# Tuning a minibinder against N-glycosidase YbiA

The starting design is a 68-residue minibinder that rests its second and third helices and its tail against the N-glycosidase YbiA. All structures and binding verdicts here come from computation, with nothing measured.

Target: MDDEPLLFYRVGDEFGEFSNFAAYPIRVDGKRWPTSEHYFQAQKFARAKDASKHVEAIRTVRSPMVAARMGRDRKRPLRRDWESVKDQVMMKALRAKFEQHADLRALLLSTGERELVEHTVNDRYWADGGDGSGKNKLGRLLMRLRDELRA

Starting binder: MTVREQVEALMRRYIERLKKAVSDDLKDEAIDAVAEILEKAGVPLAESFRIEEEKRAELERLFGPMPR

A model of the two together, with the target as the first chain:
């Protein structure tokens, strides 16, 4: 069973450390972010009107679920290039997270060559859509990072 | 009341409202209220996230998927 895909989603489940909601603070762009989710959601507004206000509002909420809700708030001015940069933004957050927490680096490397899959019906871009039909971009970025850290 | 009892009582009130009219805004409001109770009680961040995630999963089981 060592070649079986590794499914992750909830912070409280096995391999929940791979979730963006997991409580692993990161330092990026000279600031502390409570989770990689805070960073990711804040970057949606980083080049928008009143960017510093939106970014700081998201960075300073405690809960990543609140940060995520703020990130999908249609009243906040989404940066025009978001769709073209979102994978790059996610990868930057993941690099910070797994490089800055030695236990996470070790955990990611310990998964060997297993396929890593964010498993949920709630998302078909970052996750597998629940039925495996989604793009699993989060899992793919984690596998890429695993290869980079091994090298 | 313990923090857990406060969270459960809050969830019951929101669930009753959601049974009358399902709303993504009301689901979000419920989770925000849970987060606020946990923050005021000084619950460590990692534990707070686990509880919020559990309550979100409860709402999803009862009322359908929630966007991320």

The binder's helix 2 meets target R62, M65, R69 and R72. Helix 3 spans target R10 to G12, F21, A23, R62 to M65 and N122, while the tail reaches F21, R72, E118 and V121. Every swap is in the binder, and each mutant is built on and compared with the running best, initially the starting design.

## 1. R50->L

What does leucine do in place of helix 3's R50, which has no steady target contact? The mutant is predicted to bind worse and cannot be placed confidently. The contacts offer no explanation.

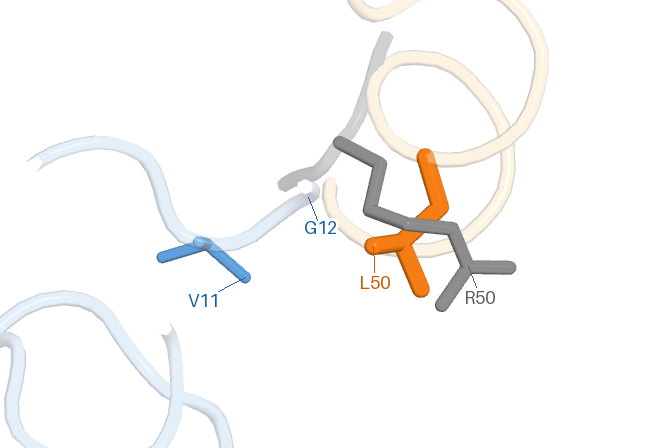
R50->L overlaid on the earlier pose near target V11 and G12, with the old side chain gray, the new orange and target residues blue. Throughout, dashed lines are the polar contacts of just the one model drawn; a bond that most other predictions lack is treated as absent in the text.

## 2. S48->E + E53->Y

In helix 3, S48 grazes target R62, while E53 packs against target R10 and V11 and hydrogen-bonds to the V11 and G12 backbone. How does replacing both fare? Predicted affinity decreases, and the pose becomes uncertain. Tyrosine may be unable to reproduce those backbone bonds, though either swap could be responsible.

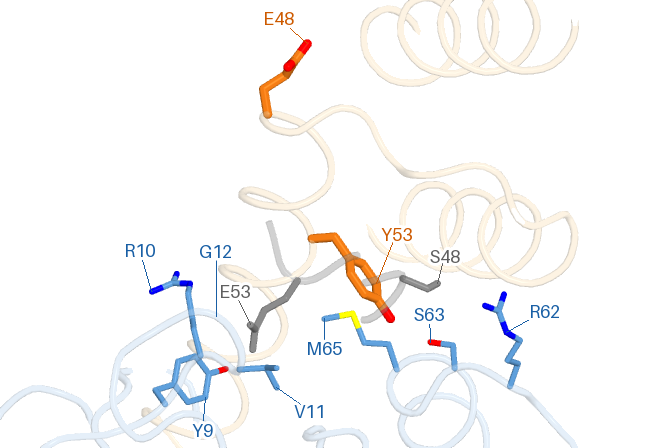
S48->E + E53->Y overlaid on the earlier pose near target R10 to G12 and R62.

## 3. E52->L + R56->V

What if helix 3's E52, hydrogen-bonded to target S63, and R56, resting on target M65, both become hydrophobic? The modelled interaction gets weaker, with no reliable pose. Leucine's side chain cannot hydrogen-bond, which may contribute.

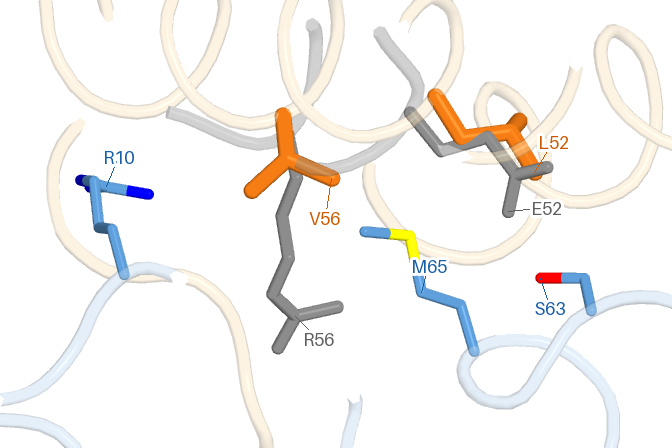
E52->L + R56->V beside target R10, S63 and M65.

## 4. E39->W + E53->R

Helix 2's E39 lies against target R62, and E53 holds the target's R10 to G12 loop. What follows when both acids go? Predicted affinity is lower and the placement doubtful. Removing negative charge beside two target arginines, and adding a positive one, is a plausible cause.

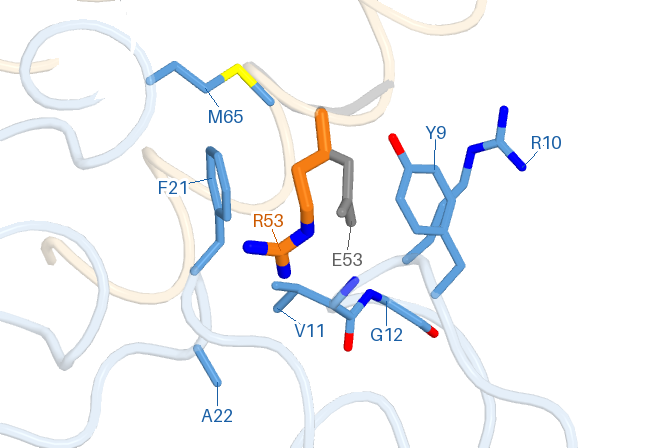
E53->R overlaid on the earlier pose near target R10 to G12.

## 5. I31->T + S48->P

I31 in helix 2 touches target M65, and S48 brushes target R62. How do threonine and proline compare? This mutant is predicted to bind worse and lacks a dependable pose. Proline may disturb helix 3, but its effect is not isolated.

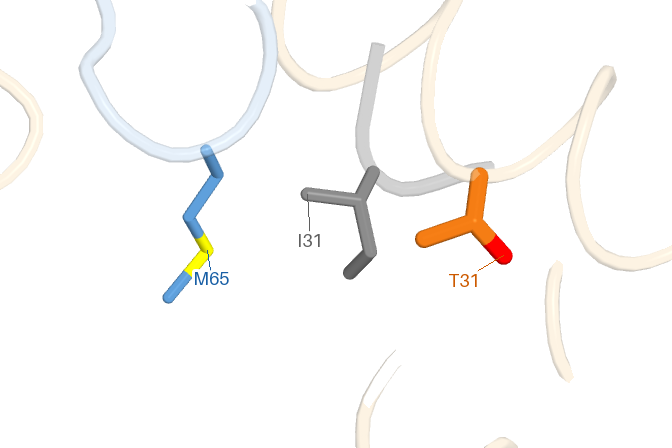
I31->T overlaid on the earlier pose beside target M65.

## 6. D28->W + A46->M

Helix 2's D28 packs against target R69 and forms a salt bridge with R72; helix 3's A46 just reaches target A23. What does extra bulk bring? The modelled interaction gets weaker, and no convincing arrangement emerges. Crowding at either position is possible.

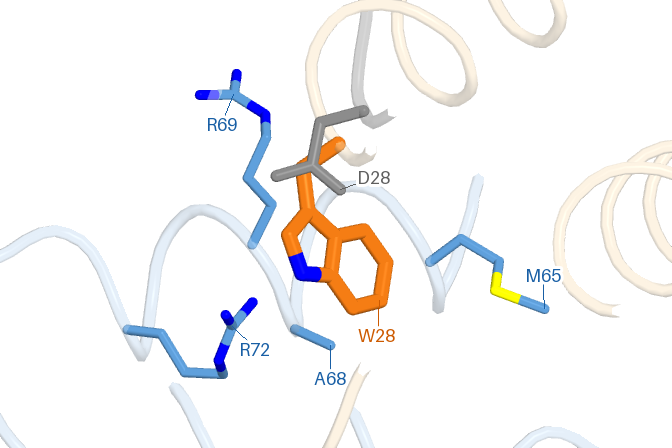
D28->W near target R69 and R72.

## 7. E60->Y

E60 in helix 3 makes a salt bridge with target R10 and a hydrogen bond with N122. Can tyrosine substitute? Predicted affinity decreases, leaving the pose unresolved. A neutral ring cannot form that salt bridge, so the charge probably matters.

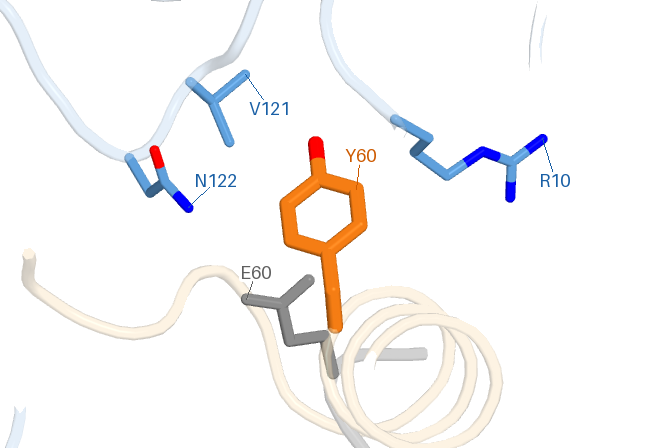
E60->Y beside target R10, V121 and N122.

## 8. D28->F

What happens when D28, which touches target R69 and pairs with R72, becomes phenylalanine? The mutant is predicted to bind better and becomes the running best. F28 packs against both arginines, while binder L45 loses contact with target A23. Arginine offers a flat charged group and a hydrocarbon stem, so ring packing may outweigh the lost salt bridge.

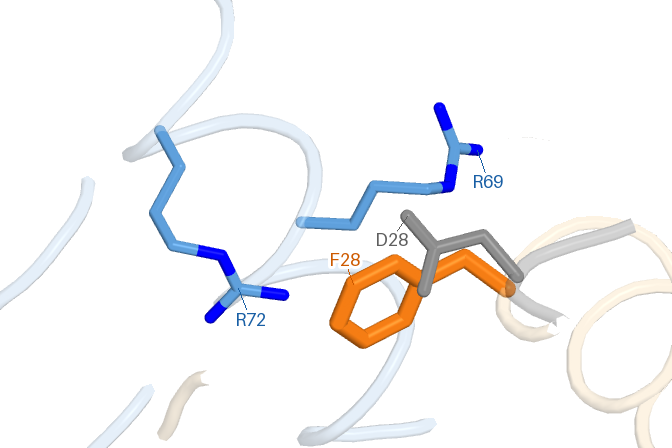
D28->F beside target R69 and R72.

## 9. E52->W

In the running best, E52 hydrogen-bonds to target S63 and also rests on M65. How does tryptophan do here? Predicted affinity is far lower, with no trustworthy pose. The large ring probably fits poorly and sacrifices the hydrogen bond.

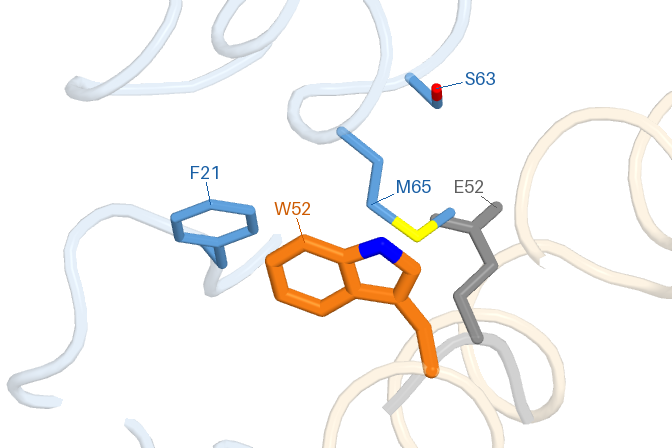
E52->W near target F21, S63 and M65.

## 10. F49->I

Helix 3's F49 now contacts target A23, T35 and P64. What does a smaller, branched side chain change? The modelled interaction gets much stronger, and the swap is carried forward. I49 packs against target V11, F21, A23 and P64, and binder L45 regains target A23. Isoleucine seems to fit this hydrophobic patch more snugly.

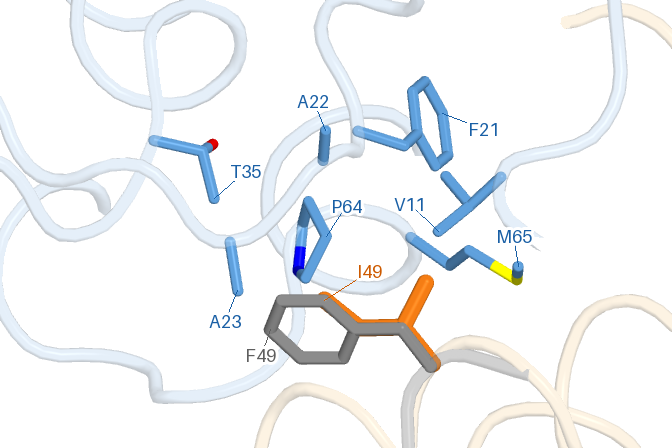
F49->I among target V11, F21, A23, T35 and P64.

## 11. D24->E

Does lengthening helix 2's D24, which makes no lasting target contact, matter? Predicted affinity is about the same, so the swap is dropped. E24 also stays clear of the target, which likely explains the indifference.

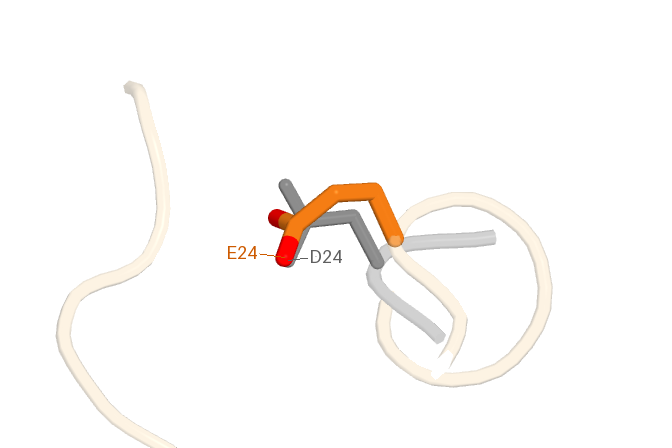
D24->E, with no target residue near enough to draw.

## 12. L38->V + S48->Q

L38 in helix 2 skims target R62, to which S48 now hydrogen-bonds. What comes of shortening one and lengthening the other? Predicted affinity decreases. Q48 keeps the bond, while V38 has no steady contact. So small a change does not clearly explain the decline.

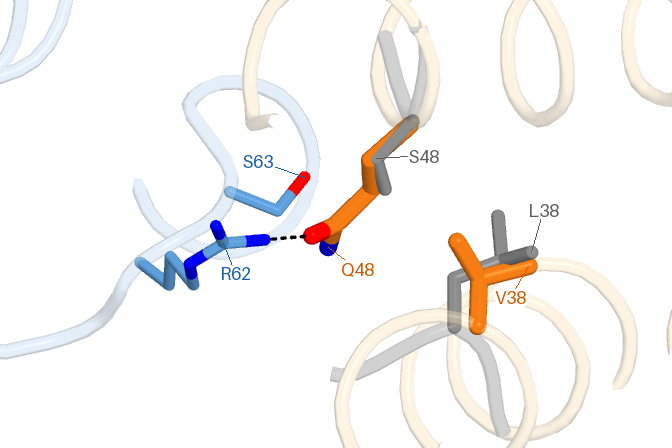
L38->V + S48->Q near target R62 and S63.

## 13. E52->Q + P65->V

E52 engages target S63 and M65, and the binder's tail residue P65 sits on target V121. Can glutamine and valine stand in? The mutant is predicted to bind worse. Both retain those contacts, but binder I31 leaves target M65, D32 stops packing against target R69, and S48 loses its bond to target R62. Either swap might subtly shift the binder.

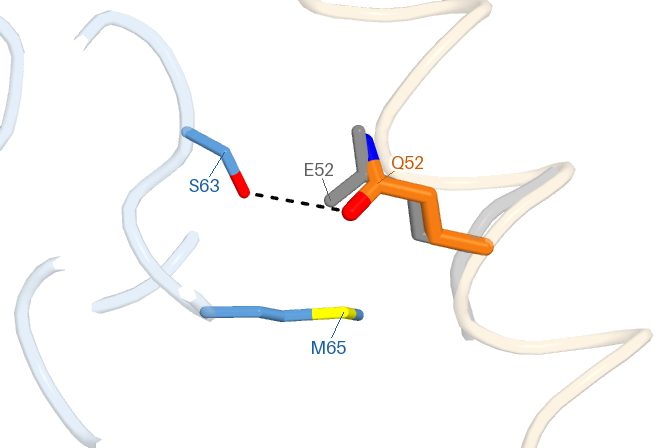
E52->Q beside target S63 and M65.

## 14. R68->K

The binder's terminal R68 touches target Y9, makes a backbone hydrogen bond with R72 and forms a salt bridge with E118. How does lysine compare? The modelled interaction is essentially unchanged, and R68 stays. K68 preserves these contacts, suggesting that either long, positive side chain serves.

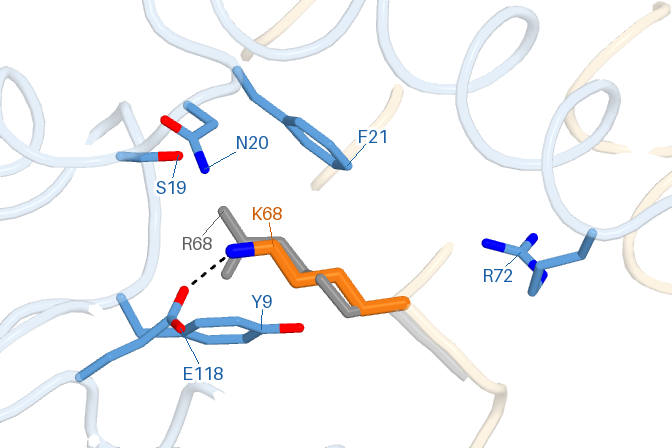
R68->K near target Y9, R72 and E118.

## 15. F28->Y + R56->K

F28 now rests on target R69, while R56 only grazes target Y9 and M65. What do two conservative swaps yield? Predicted affinity barely moves, and neither is kept. Y28 packs against target R69 and R72, and K56 against target M65, so similar chemistry appears to do a similar job.

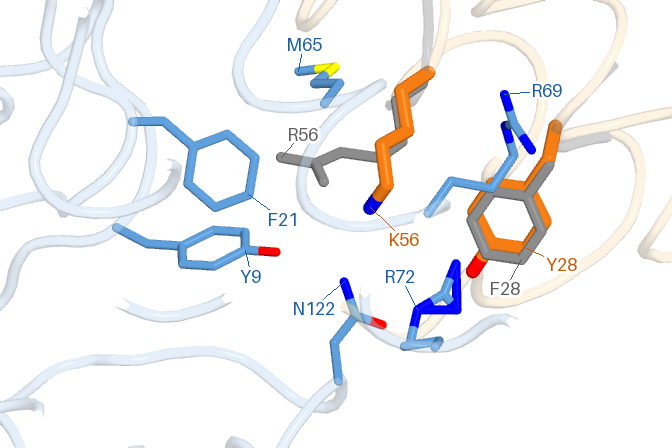
F28->Y + R56->K near target M65, R69 and R72.

## 16. I31->L

Does it matter which isomer occupies position 31, where isoleucine contacts target M65? The mutant is predicted to bind about equally well, and I31 remains. L31 has no steady target contact, implying that this packing contributes little.

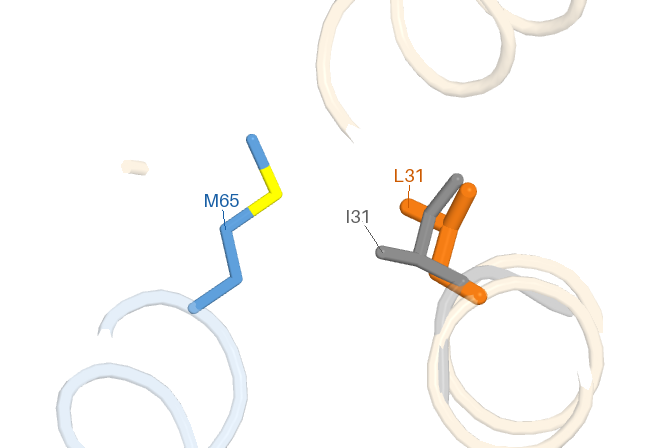
I31->L beside target M65.

## 17. R50->L + R56->H

R50 now touches target G12, and R56 lightly meets target Y9 and M65. What if both arginines are replaced? Predicted affinity increases, giving a new running best. L50 packs against target V11, while H56 hydrogen-bonds to target R10 and lies on M65. Binder R68 gains packing on target M65 and a bond to the Y9 backbone.

Less positive charge near target R10 may help. However, R50->L alone lowered predicted affinity in the starting design, so its effect may depend on context, and neither swap can take sole credit.

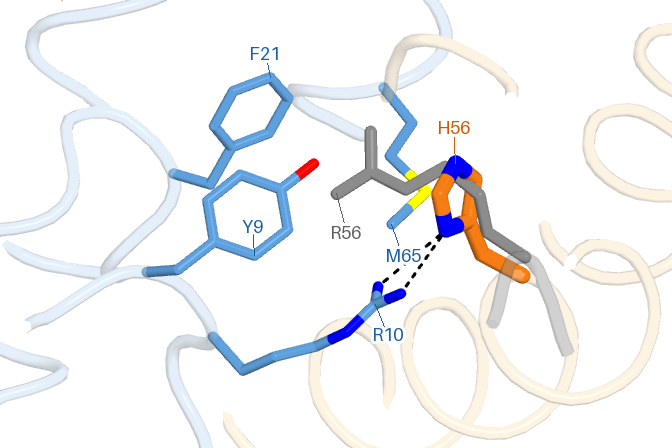
R56->H near target Y9, R10, F21 and M65.

## 18. F28->Y

With F28 still on target R69, what does adding a hydroxyl do by itself? The modelled interaction holds about level, so F28 stays. Y28 keeps the contact, although binder P67 loses target R72. The hydroxyl appears to add little to the ring.

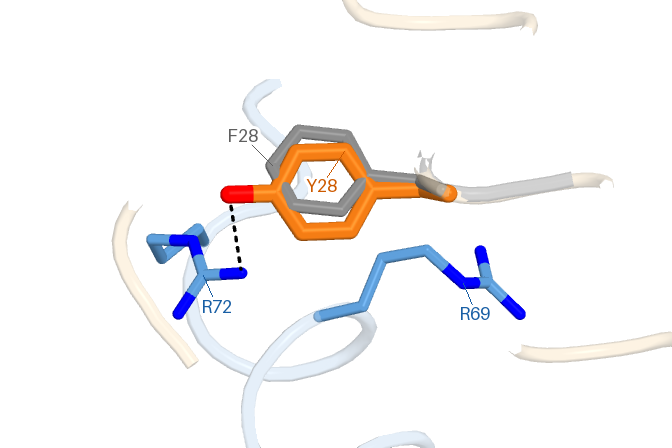
F28->Y beside target R69 and R72.

## What this target wants from a binder

The overall best carries D28->F + F49->I + R50->L + R56->H. It has a confidently modelled interface and is predicted to bind far better than the start.

Final binder: MTVREQVEALMRRYIERLKKAVSDDLKFEAIDAVAEILEKAGVPLAESILIEEEKHAELERLFGPMPR

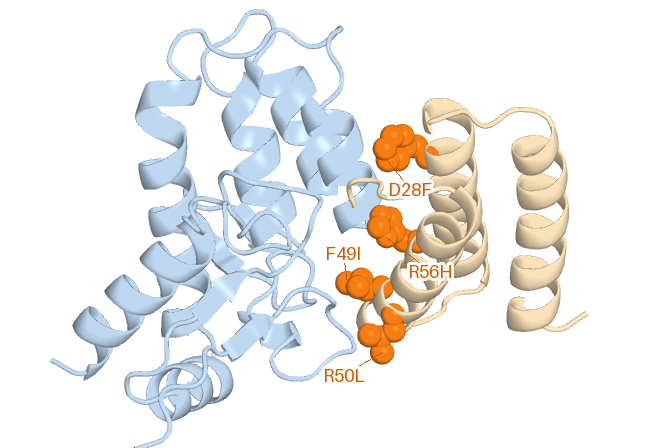
The final complex, with the target pale blue, the binder pale orange and the changed side chains as orange spheres.

The predictions favor a branched hydrophobic residue at binder position 49, against target V11, A23 and P64, and phenylalanine or tyrosine at 28, against target R69. L50 and H56 are favored as a pair, meeting target V11, R10 and M65.

They also favor keeping the binder's glutamates: E52 for target S63, E60 for target R10 and N122, and E53 for the target's V11 and G12 backbone, although E53 is never changed alone. Position 68 accepts arginine or lysine opposite target E118, while 24 and 31 tolerate conservative swaps.

The clearest things to avoid are tryptophan at 52 and tyrosine at 60. Every mutant replacing S48 or E53 also has lower predicted affinity, though a second swap always shares the suspicion.